# Reading a nanobody interface with a CBS domain protein

The target is a CBS domain-containing protein from Actinokineospora, possibly one domain of it: MTGSGRVCEVMTGQVVGITPDAPVNVALRLMARSAVRHLPVITGERCVGVLHESDLLWHVWASGNDTTPVTQLMRPATPVVGPPTDVRAAAATMAAAVTDVLLVVDEGRLEGILTATDLVRALAG

The starting nanobody is: QVQLVESGGGLVQAGGSLRLSCAASGANRLLEFGTWFRQAPGKEREFVAAVIILSGSTTYLPSVKGRFTISRDNAKNTVYLQMSSLKPEDTAVYYCGGLFLDLSEGAPVKAYWGQGTQVTVSS

Backbone model:
């Protein structure tokens, strides 16, 4: 059993995204329906941030507000890698940035997202 | 409607253990987030622990970290709080809370609380 060597071979390439003005309850519902814990926030073809399920749940619990626009809750500085990036280098980037998600971008276009779950799944094989 | 029912409270000696349970009943909704809070007489309600149901990610009040463990059983729609090395200052009414998600279009994400269970730790 050989592991994949490049991000493009293991990443989530069919990305479900959401617009910045969408309310948090829509985002949570989309996450549940799509079985994902992260959603890229997209304006046009640009990814402007990433939603994390935990951030959204804590927000609704603490504030009681389930209609807050997701642009207020997103993480805007998610690290980026290219599709040919070595999987070990991508894992190191996740560890260094203390994140479980990276954006995969090629020539300014969002090609996918790489999650810690994608890495575990690839190793399981 | 959704009800959260706590159980497992009681009287225990210092250094002892208790396991609290929080079961959702009447729910046609997905529990996404489970919490425990506590309130001692004359004090404000204090956060104790939380769990993100799908990921299992946990957060704890620093004074209980290492002594208390929050967990969940998704099949039973139940959240637990295992309390060990109990101290008299842990004496309080413990409240379970949760967020429930309805997959219906336009449905709100709603918070629910249980009625509480008494934990008394004697010295």
């Amino acid at each position: 059993m050989t592991g994949s060597g490049r991000v493009c071979e293991v990443m989530t390439g069919q990305v479900v995204g959401i617009t910045p003005d969408a309310p948090v309850n829509v985002a949570l519902r989309l996450m549940a329906r799509s079985a994902v814990r992260h959603l890229p926030v997209i304006t046009g073809e640009r990814c402007v941030g990433v939603l994390h399920e935990s951030d959204l749940l804590w927000h609704v619990w603490a504030s009681g507000n389930d209609t807050t626009p997701v642009t207020q809750l997103m993480r805007p500085a998610t690290p980026v890698v290219g599709p040919p990036t070595d999987v070990r280098a991508a894992a190191a980037t996740m560890a260094a940035a203390v994140t479980d998600v990276l954006l995969v971008v090629d020539e300014g276009r969002l090609e996918g997202i790489l999650t810690a779950t994608d890495l575990v799944r690839a190793l399981a094989g | 409607q959704v009800q959260l029912v706590e159980s497992g409270g009681g009287l225990v000696q210092a250094g002892g253990s208790l396991r609290l349970s929080c079961a959702a009943s009447g729910a046609n909704r997905l529990l996404e987030f489970g919490t425990w809070f506590r309130q001692a007489p004359g004090k404000e309600r204090e956060f104790v622990a939380a769990v993100i149901i799908l990921s299992g990610s946990t957060t704890y009040l620093p004074s209980v970290k290492g002594r208390f463990t929050i967990s969940r059983d998704n099949a039973k729609n139940t959240v637990y709080l295992q309390m060990s090395s109990l101290k008299p200052e842990d004496t309080a009414v413990y409240y379970c809370g949760g967020l429930f998600l309805d997959l219906s279009e336009g449905a709100p994400v709603k918070a629910y609380w249980g009625q509480g269970t008494q934990v008394t730790v004697s010295s």

The site is mostly helical. Target Leu57, Trp58, Val60 and Trp61 form a hydrophobic patch, Asn25 through Arg33 supply polar and nonpolar groups, and Glu53 and the loop residues Arg37 and Asp66 add charges. Every structure and outcome here comes from computation, with none measured in the laboratory. Residues are numbered sequentially rather than by an antibody scheme, and all substitutions are in the nanobody.

## Trial 1

The substitution is glutamate 105 to arginine, in CDR3, where Glu105 forms a salt bridge with target Arg33. Predicted affinity holds about level, and the starting design remains the current lead. Arg105 only grazes target Arg29, so the bridge seems dispensable.

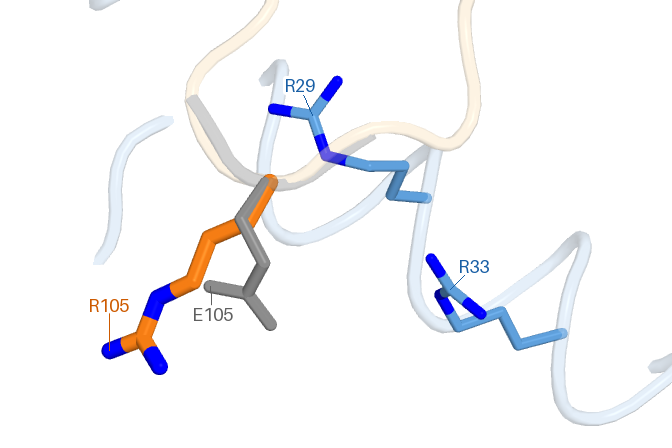
Glutamate 105 to arginine near target Arg29 and Arg33, with the old side chain gray, the new one orange and target residues blue. In every panel, a dashed line is a polar contact in that particular model; the text follows the consensus of the predictions, so the two can differ.

## Trial 2

This trial combines phenylalanine 33 to methionine, glycine 98 to tyrosine and glutamate 105 to aspartate. Phe33, in CDR1, lies against target Leu57, Trp58 and Trp61, while Gly98 skims Trp61. The variant is comparable by the score and is set aside. Met33 keeps the hydrophobic contacts, Asp105 keeps the bridge, and Tyr98 adds little.

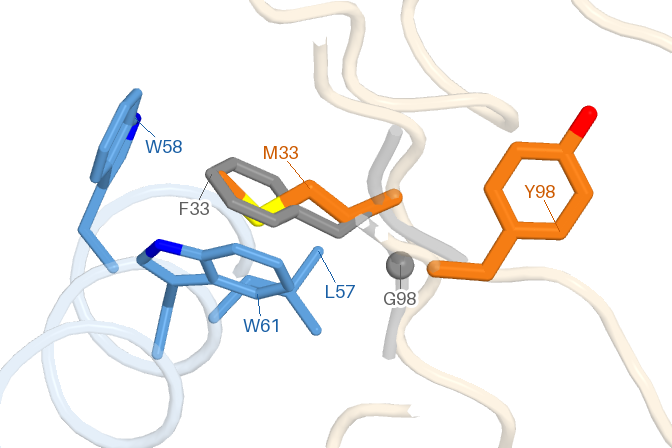
Phenylalanine 33 to methionine and glycine 98 to tyrosine, with target Leu57, Trp58 and Trp61.

## Trial 3

Next come phenylalanine 33 to glutamine, glycine 98 to phenylalanine and leucine 103 to phenylalanine. Leu103 has a backbone hydrogen bond with target Arg33. Predicted affinity falls sharply, and no reliable pose emerges. A polar glutamine may suit the hydrophobic patch poorly, though its effect is not isolated.

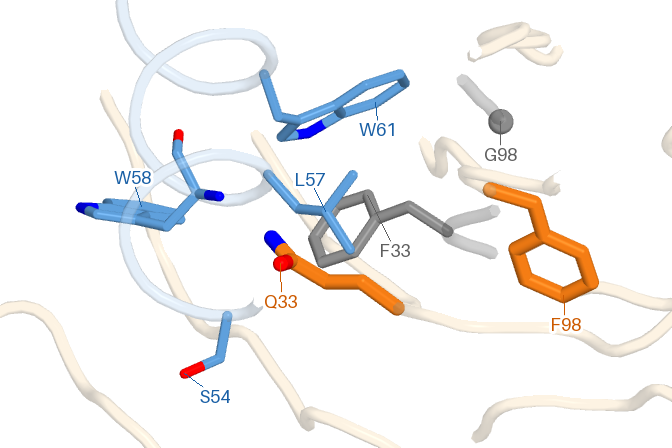
Phenylalanine 33 to glutamine and glycine 98 to phenylalanine, with target Leu57, Trp58 and Trp61.

## Trial 4

The substitutions are serine 55 to asparagine and glycine 97 to tyrosine. Ser55, in CDR2, rests on target Arg37, and Gly97 just reaches target Trp61. The variant is far inferior by the score, with an uncertain placement. Tyrosine may crowd the base of CDR3, but either change could be responsible.

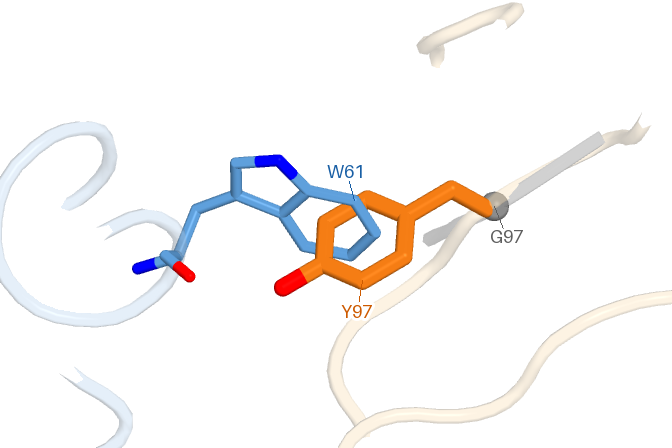
Glycine 97 to tyrosine, overlaid on the current lead's pose, with target Trp61.

## Trial 5

The single substitution is glutamate 32 to leucine, in CDR1. Glu32 touches target Leu57 and sits near the similarly charged target Glu53. Predicted affinity rises, making this the current lead. Leu32 contacts target Leu28 and Leu57, and nanobody Leu54 now meets Glu53, although CDR3 loses some packing. Relief of charge repulsion is a likely reason.

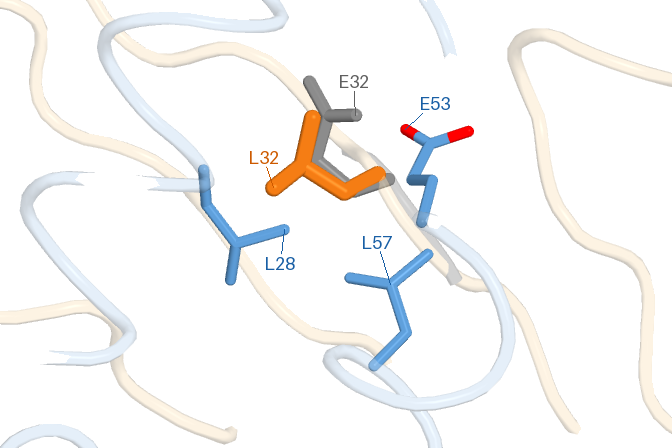
Glutamate 32 to leucine, with target Leu28, Glu53 and Leu57.

## Trial 6

This trial makes leucine 54 to glutamine, glutamate 105 to proline and proline 108 to arginine. Leu54 lies against target Arg37 and Glu53, Glu105 now lacks a steady partner, and Pro108 brushes target Asn25, Arg29 and Asp66.

The variant is superior by the score, and all three substitutions carry forward. Gln54 hydrogen-bonds to target Glu53 and the Val36 backbone, Arg108 forms a salt bridge with Asp66, and Pro105 makes no lasting contact. Better polar pairing probably helps, though the credit cannot be divided.

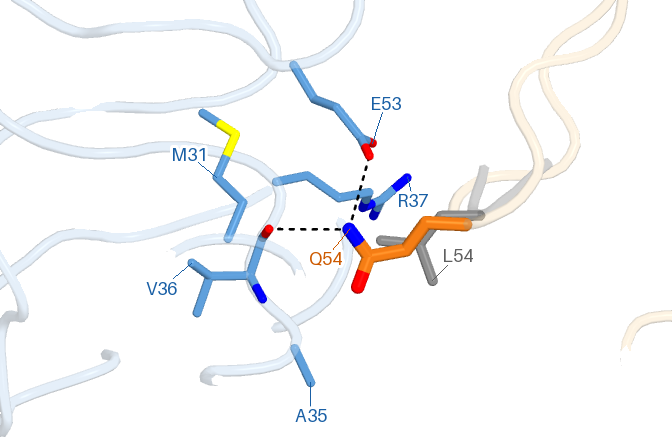
Leucine 54 to glutamine, with target Val36, Arg37 and Glu53.

## Trial 7

The substitutions are leucine 32 to aspartate, isoleucine 52 to leucine and serine 55 to glutamate. Leu32 and Ile52 both meet target Leu57, Ile52 also meets target Ser54, and Ser55 touches target Arg37. This is expected to be a much weaker binder, with no dependable pose. Returning an acid near target Glu53 is one plausible cause.

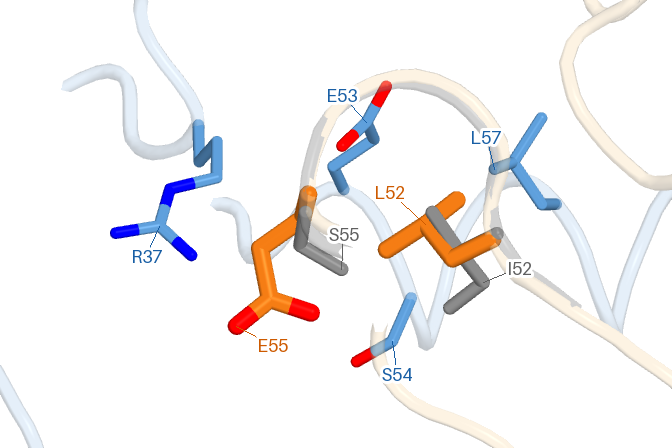
Isoleucine 52 to leucine and serine 55 to glutamate, overlaid on the current lead's pose, with target Arg37, Glu53, Ser54 and Leu57.

## Trial 8

CDR3 receives glycine 97 to phenylalanine, leucine 101 to tryptophan and serine 104 to tryptophan. Leu101 leans on target Arg29, while Ser104 grazes it and Gly97 grazes target Trp61. Predicted affinity falls steeply, and the docking is unresolved. The added rings may be too bulky.

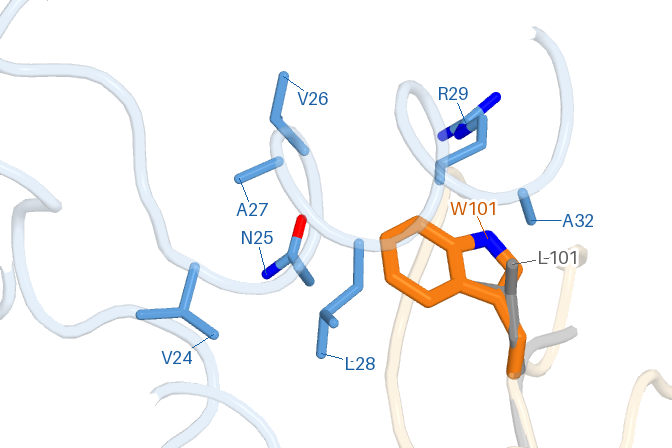
Leucine 101 to tryptophan, overlaid on the current lead's pose, with target Asn25, Leu28, Arg29 and Ala32.

## Trial 9

Leucine 99 to tryptophan accompanies leucine 101 to tryptophan. Leu99 nestles among target Leu57, Val60 and Trp61, and Leu101 contacts target Arg29. By the score the variant is greatly inferior, and it finds no trustworthy pose. One or both tryptophans may overfill spaces that fit leucine.

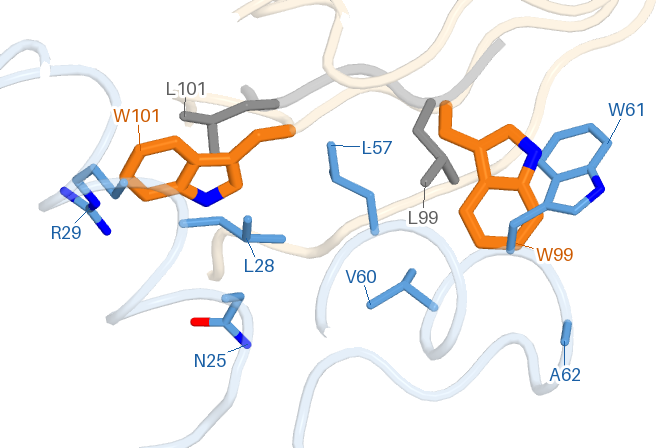
Leucines 99 and 101 to tryptophan, overlaid on the current lead's pose, with target Arg29, Leu57, Val60 and Trp61.

## Trial 10

Here the pair is leucine 32 to tyrosine and leucine 99 to proline. Both leucines touch target Leu57. A much weaker binder is expected, and its position is uncertain. Proline could distort the CDR3 backbone, or tyrosine could crowd the interface.

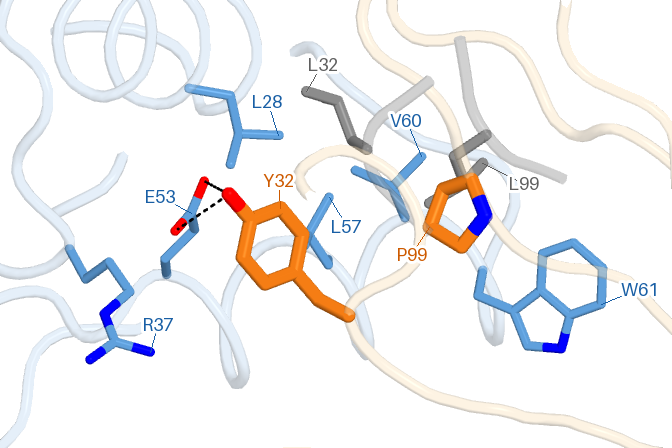
Leucine 99 to proline and leucine 32 to tyrosine, with target Leu28, Leu57, Val60 and Trp61.

## Trial 11

Leucine 32 to alanine shortens a side chain that meets target Leu28 and Leu57. Predicted affinity is essentially unchanged, and the current lead keeps Leu32. Ala32 scarcely reaches Leu57, while nanobody Leu101 shifts from target Arg29 to Leu28. This suggests that trial 5 gained more from removing the acid than from leucine's packing.

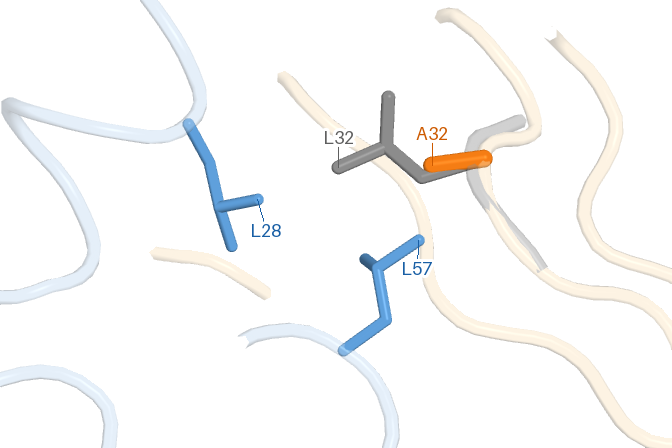
Leucine 32 to alanine, with target Leu28 and Leu57.

## Trial 12

Leucine 101 to lysine changes the residue resting on target Arg29. Predicted affinity falls a long way. Lys101 still contacts Arg29, but nanobody Gln54 loses its bond to target Glu53, and nanobody Val109 leaves target Leu28. Placing a positive charge against arginine is probably costly.

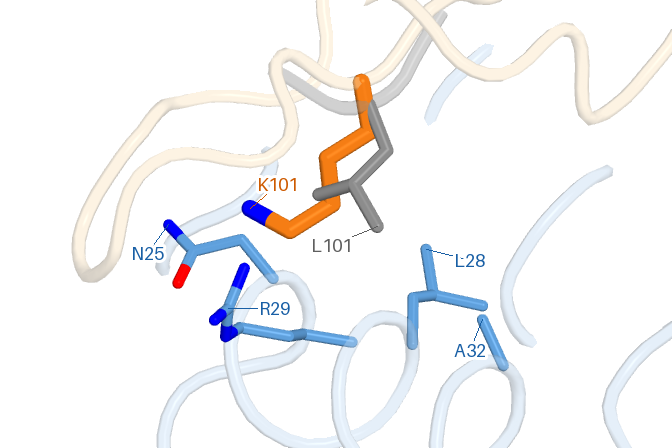
Leucine 101 to lysine, with target Asn25, Leu28, Arg29 and Ala32.

## Trial 13

The substitutions are leucine 99 to isoleucine, glycine 106 to leucine and alanine 107 to leucine. Leu99 sits on the hydrophobic patch, and the other two only skim target Arg29, with Ala107 also near target Asn25. The result is level by the score and is not kept. Ile99 preserves leucine's contacts, probably through similar size. Leu107 settles on Arg29, and Leu106 finds no steady partner.

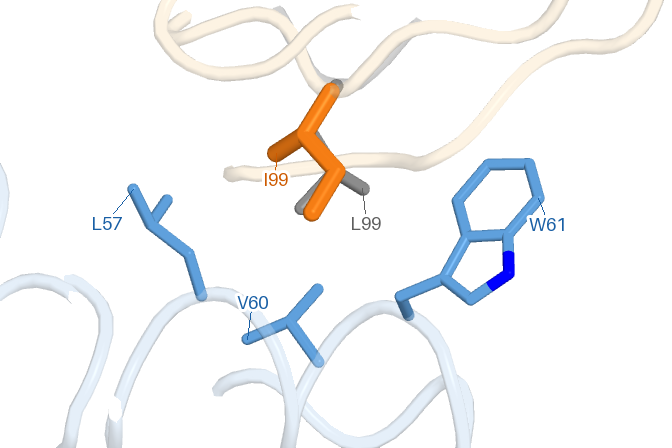
Leucine 99 to isoleucine, with target Leu57, Val60 and Trp61.

## Trial 14

Isoleucine 52 to aspartate comes with glycine 97 to serine. Ile52 contacts target Ser54 and Leu57, and Gly97 lies at the edge of target Trp61. The variant is far inferior by the score, without a credible pose. Aspartate brings negative charge toward target Glu53, though serine may also contribute.

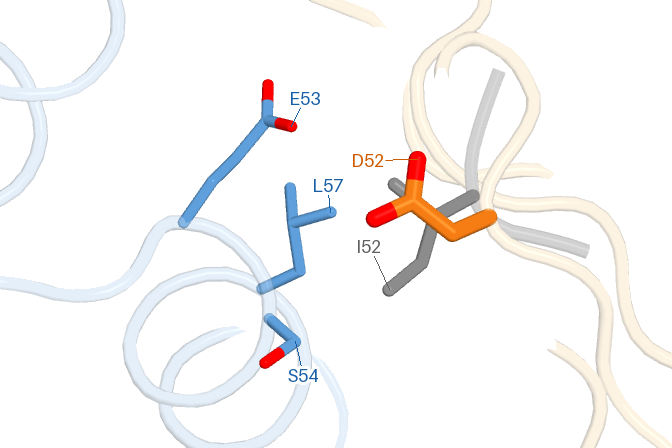
Isoleucine 52 to aspartate, with target Glu53, Ser54 and Leu57.

## Trial 15

This trial joins glycine 97 to methionine and serine 104 to tryptophan. The old residues lightly touch target Trp61 and Arg29, respectively. Predicted affinity falls heavily. Trp104 makes a backbone hydrogen bond with Arg29, and Met97 still only grazes Trp61. Nanobody Phe47 and Ala50 switch from target Trp58 to Trp61, suggesting an unfavorable shift in seating.

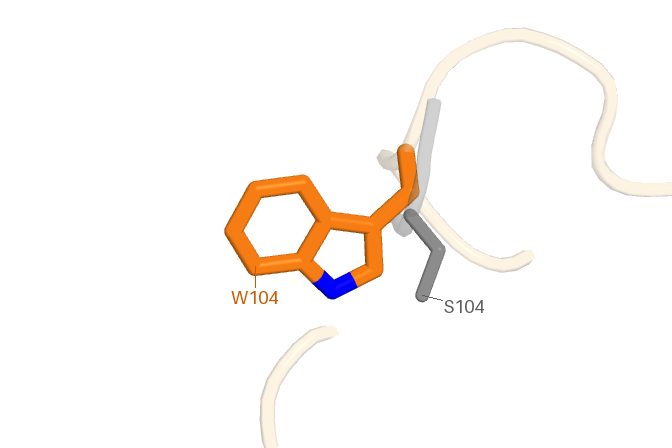
Serine 104 to tryptophan, with no target residue close enough to draw.

## Trial 16

Glycine 97 to leucine, alone, changes that marginal neighbor of target Trp61. The result is expected to be a far weaker binder. Leu97 has no steady target contact, yet nanobody Leu99 loses target Leu57, and nanobody Val109 loses target Asn25 and Leu28. Since even serine accompanies a large decline, glycine may permit a CDR3 shape that side chains here disturb.

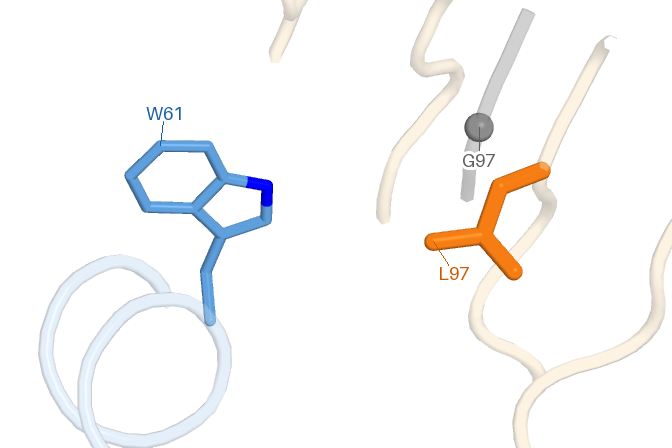
Glycine 97 to leucine, with target Trp61.

## Trial 17

The substitutions are phenylalanine 33 to leucine and alanine 107 to proline. Phe33 spans target Leu57, Trp58 and Trp61, while Ala107 brushes target Asn25 and Arg29.

Predicted affinity rises, and both enter the current lead. Leu33 retains the two tryptophans. Pro107 fits against target Asn25, Val26 and Arg29, with a backbone hydrogen bond to Asn25. Proline may also stiffen the loop usefully, but neither substitution is tested alone.

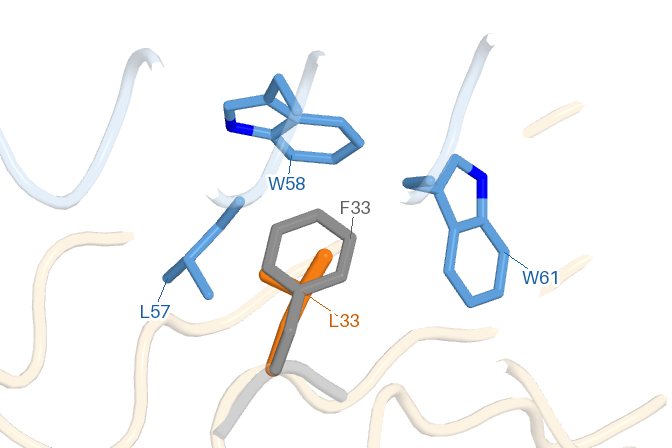
Phenylalanine 33 to leucine, with target Leu57, Trp58 and Trp61.

## Trial 18

This trial makes isoleucine 52 to threonine, glycine 98 to asparagine and leucine 101 to phenylalanine. Ile52 meets target Ser54 and Leu57, Gly98 skims target Trp61, and Leu101 rests on target Arg29. The variant is markedly inferior by the score. Thr52 loses Ser54 and nanobody Leu32 loses target Leu28, while the other two positions keep their contacts. These small differences do not readily explain the decline.

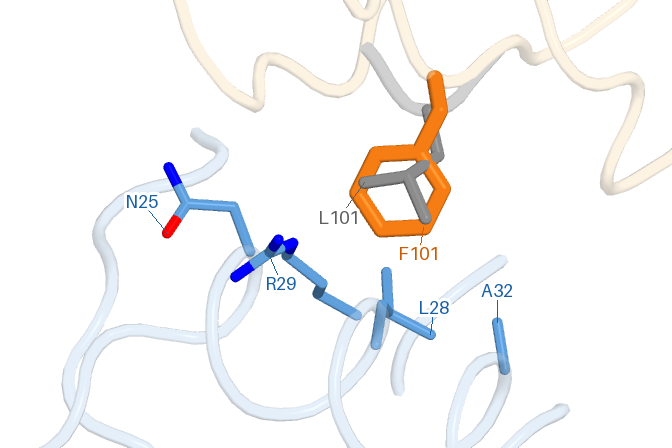
Leucine 101 to phenylalanine, with target Asn25, Leu28, Arg29 and Ala32.

## The final design and what the target wants

The best design comes from trial 17 and carries Leu32, Leu33, Gln54, Pro105, Pro107 and Arg108. Its modelled interface is confident, and it is expected to be a much stronger binder than the start: QVQLVESGGGLVQAGGSLRLSCAASGANRLLLLGTWFRQAPGKEREFVAAVIIQSGSTTYLPSVKGRFTISRDNAKNTVYLQMSSLKPEDTAVYYCGGLFLDLSPGPRVKAYWGQGTQVTVSS

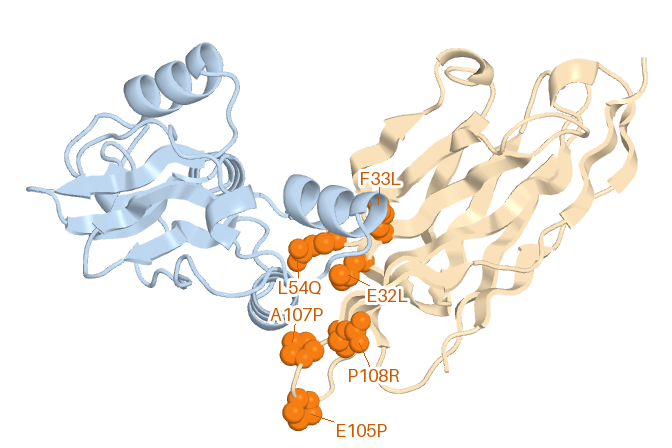
The final complex, with the target pale blue, the nanobody pale orange and changed side chains as orange spheres.

The predictions favor hydrophobic coverage of target Leu57, Trp58, Val60 and Trp61. Nanobody Leu33, Ile52 and Leu99 supply it, alongside the untested Thr35, Phe37, Phe47, Ala50, Val109, Ala111 and Trp113. Position 33 accepts leucine, methionine or phenylalanine, and 99 accepts leucine or isoleucine.

Around that patch, they favor a small or medium nonpolar residue at nanobody position 32 and leucine at 101, against target Arg29. As parts of combined changes, they also favor Gln54 for hydrogen bonds to target Glu53 and Val36, Pro107 against target Asn25, and Arg108 opposite target Asp66. Position 105 is permissive.

The clearest things to avoid in the nanobody are an acid at 32, lysine at 101 and replacing Gly97. Replacing Ile52 or Ser55, or putting aromatic rings at 99 or 101, also looks risky, though that evidence comes only from combined substitutions.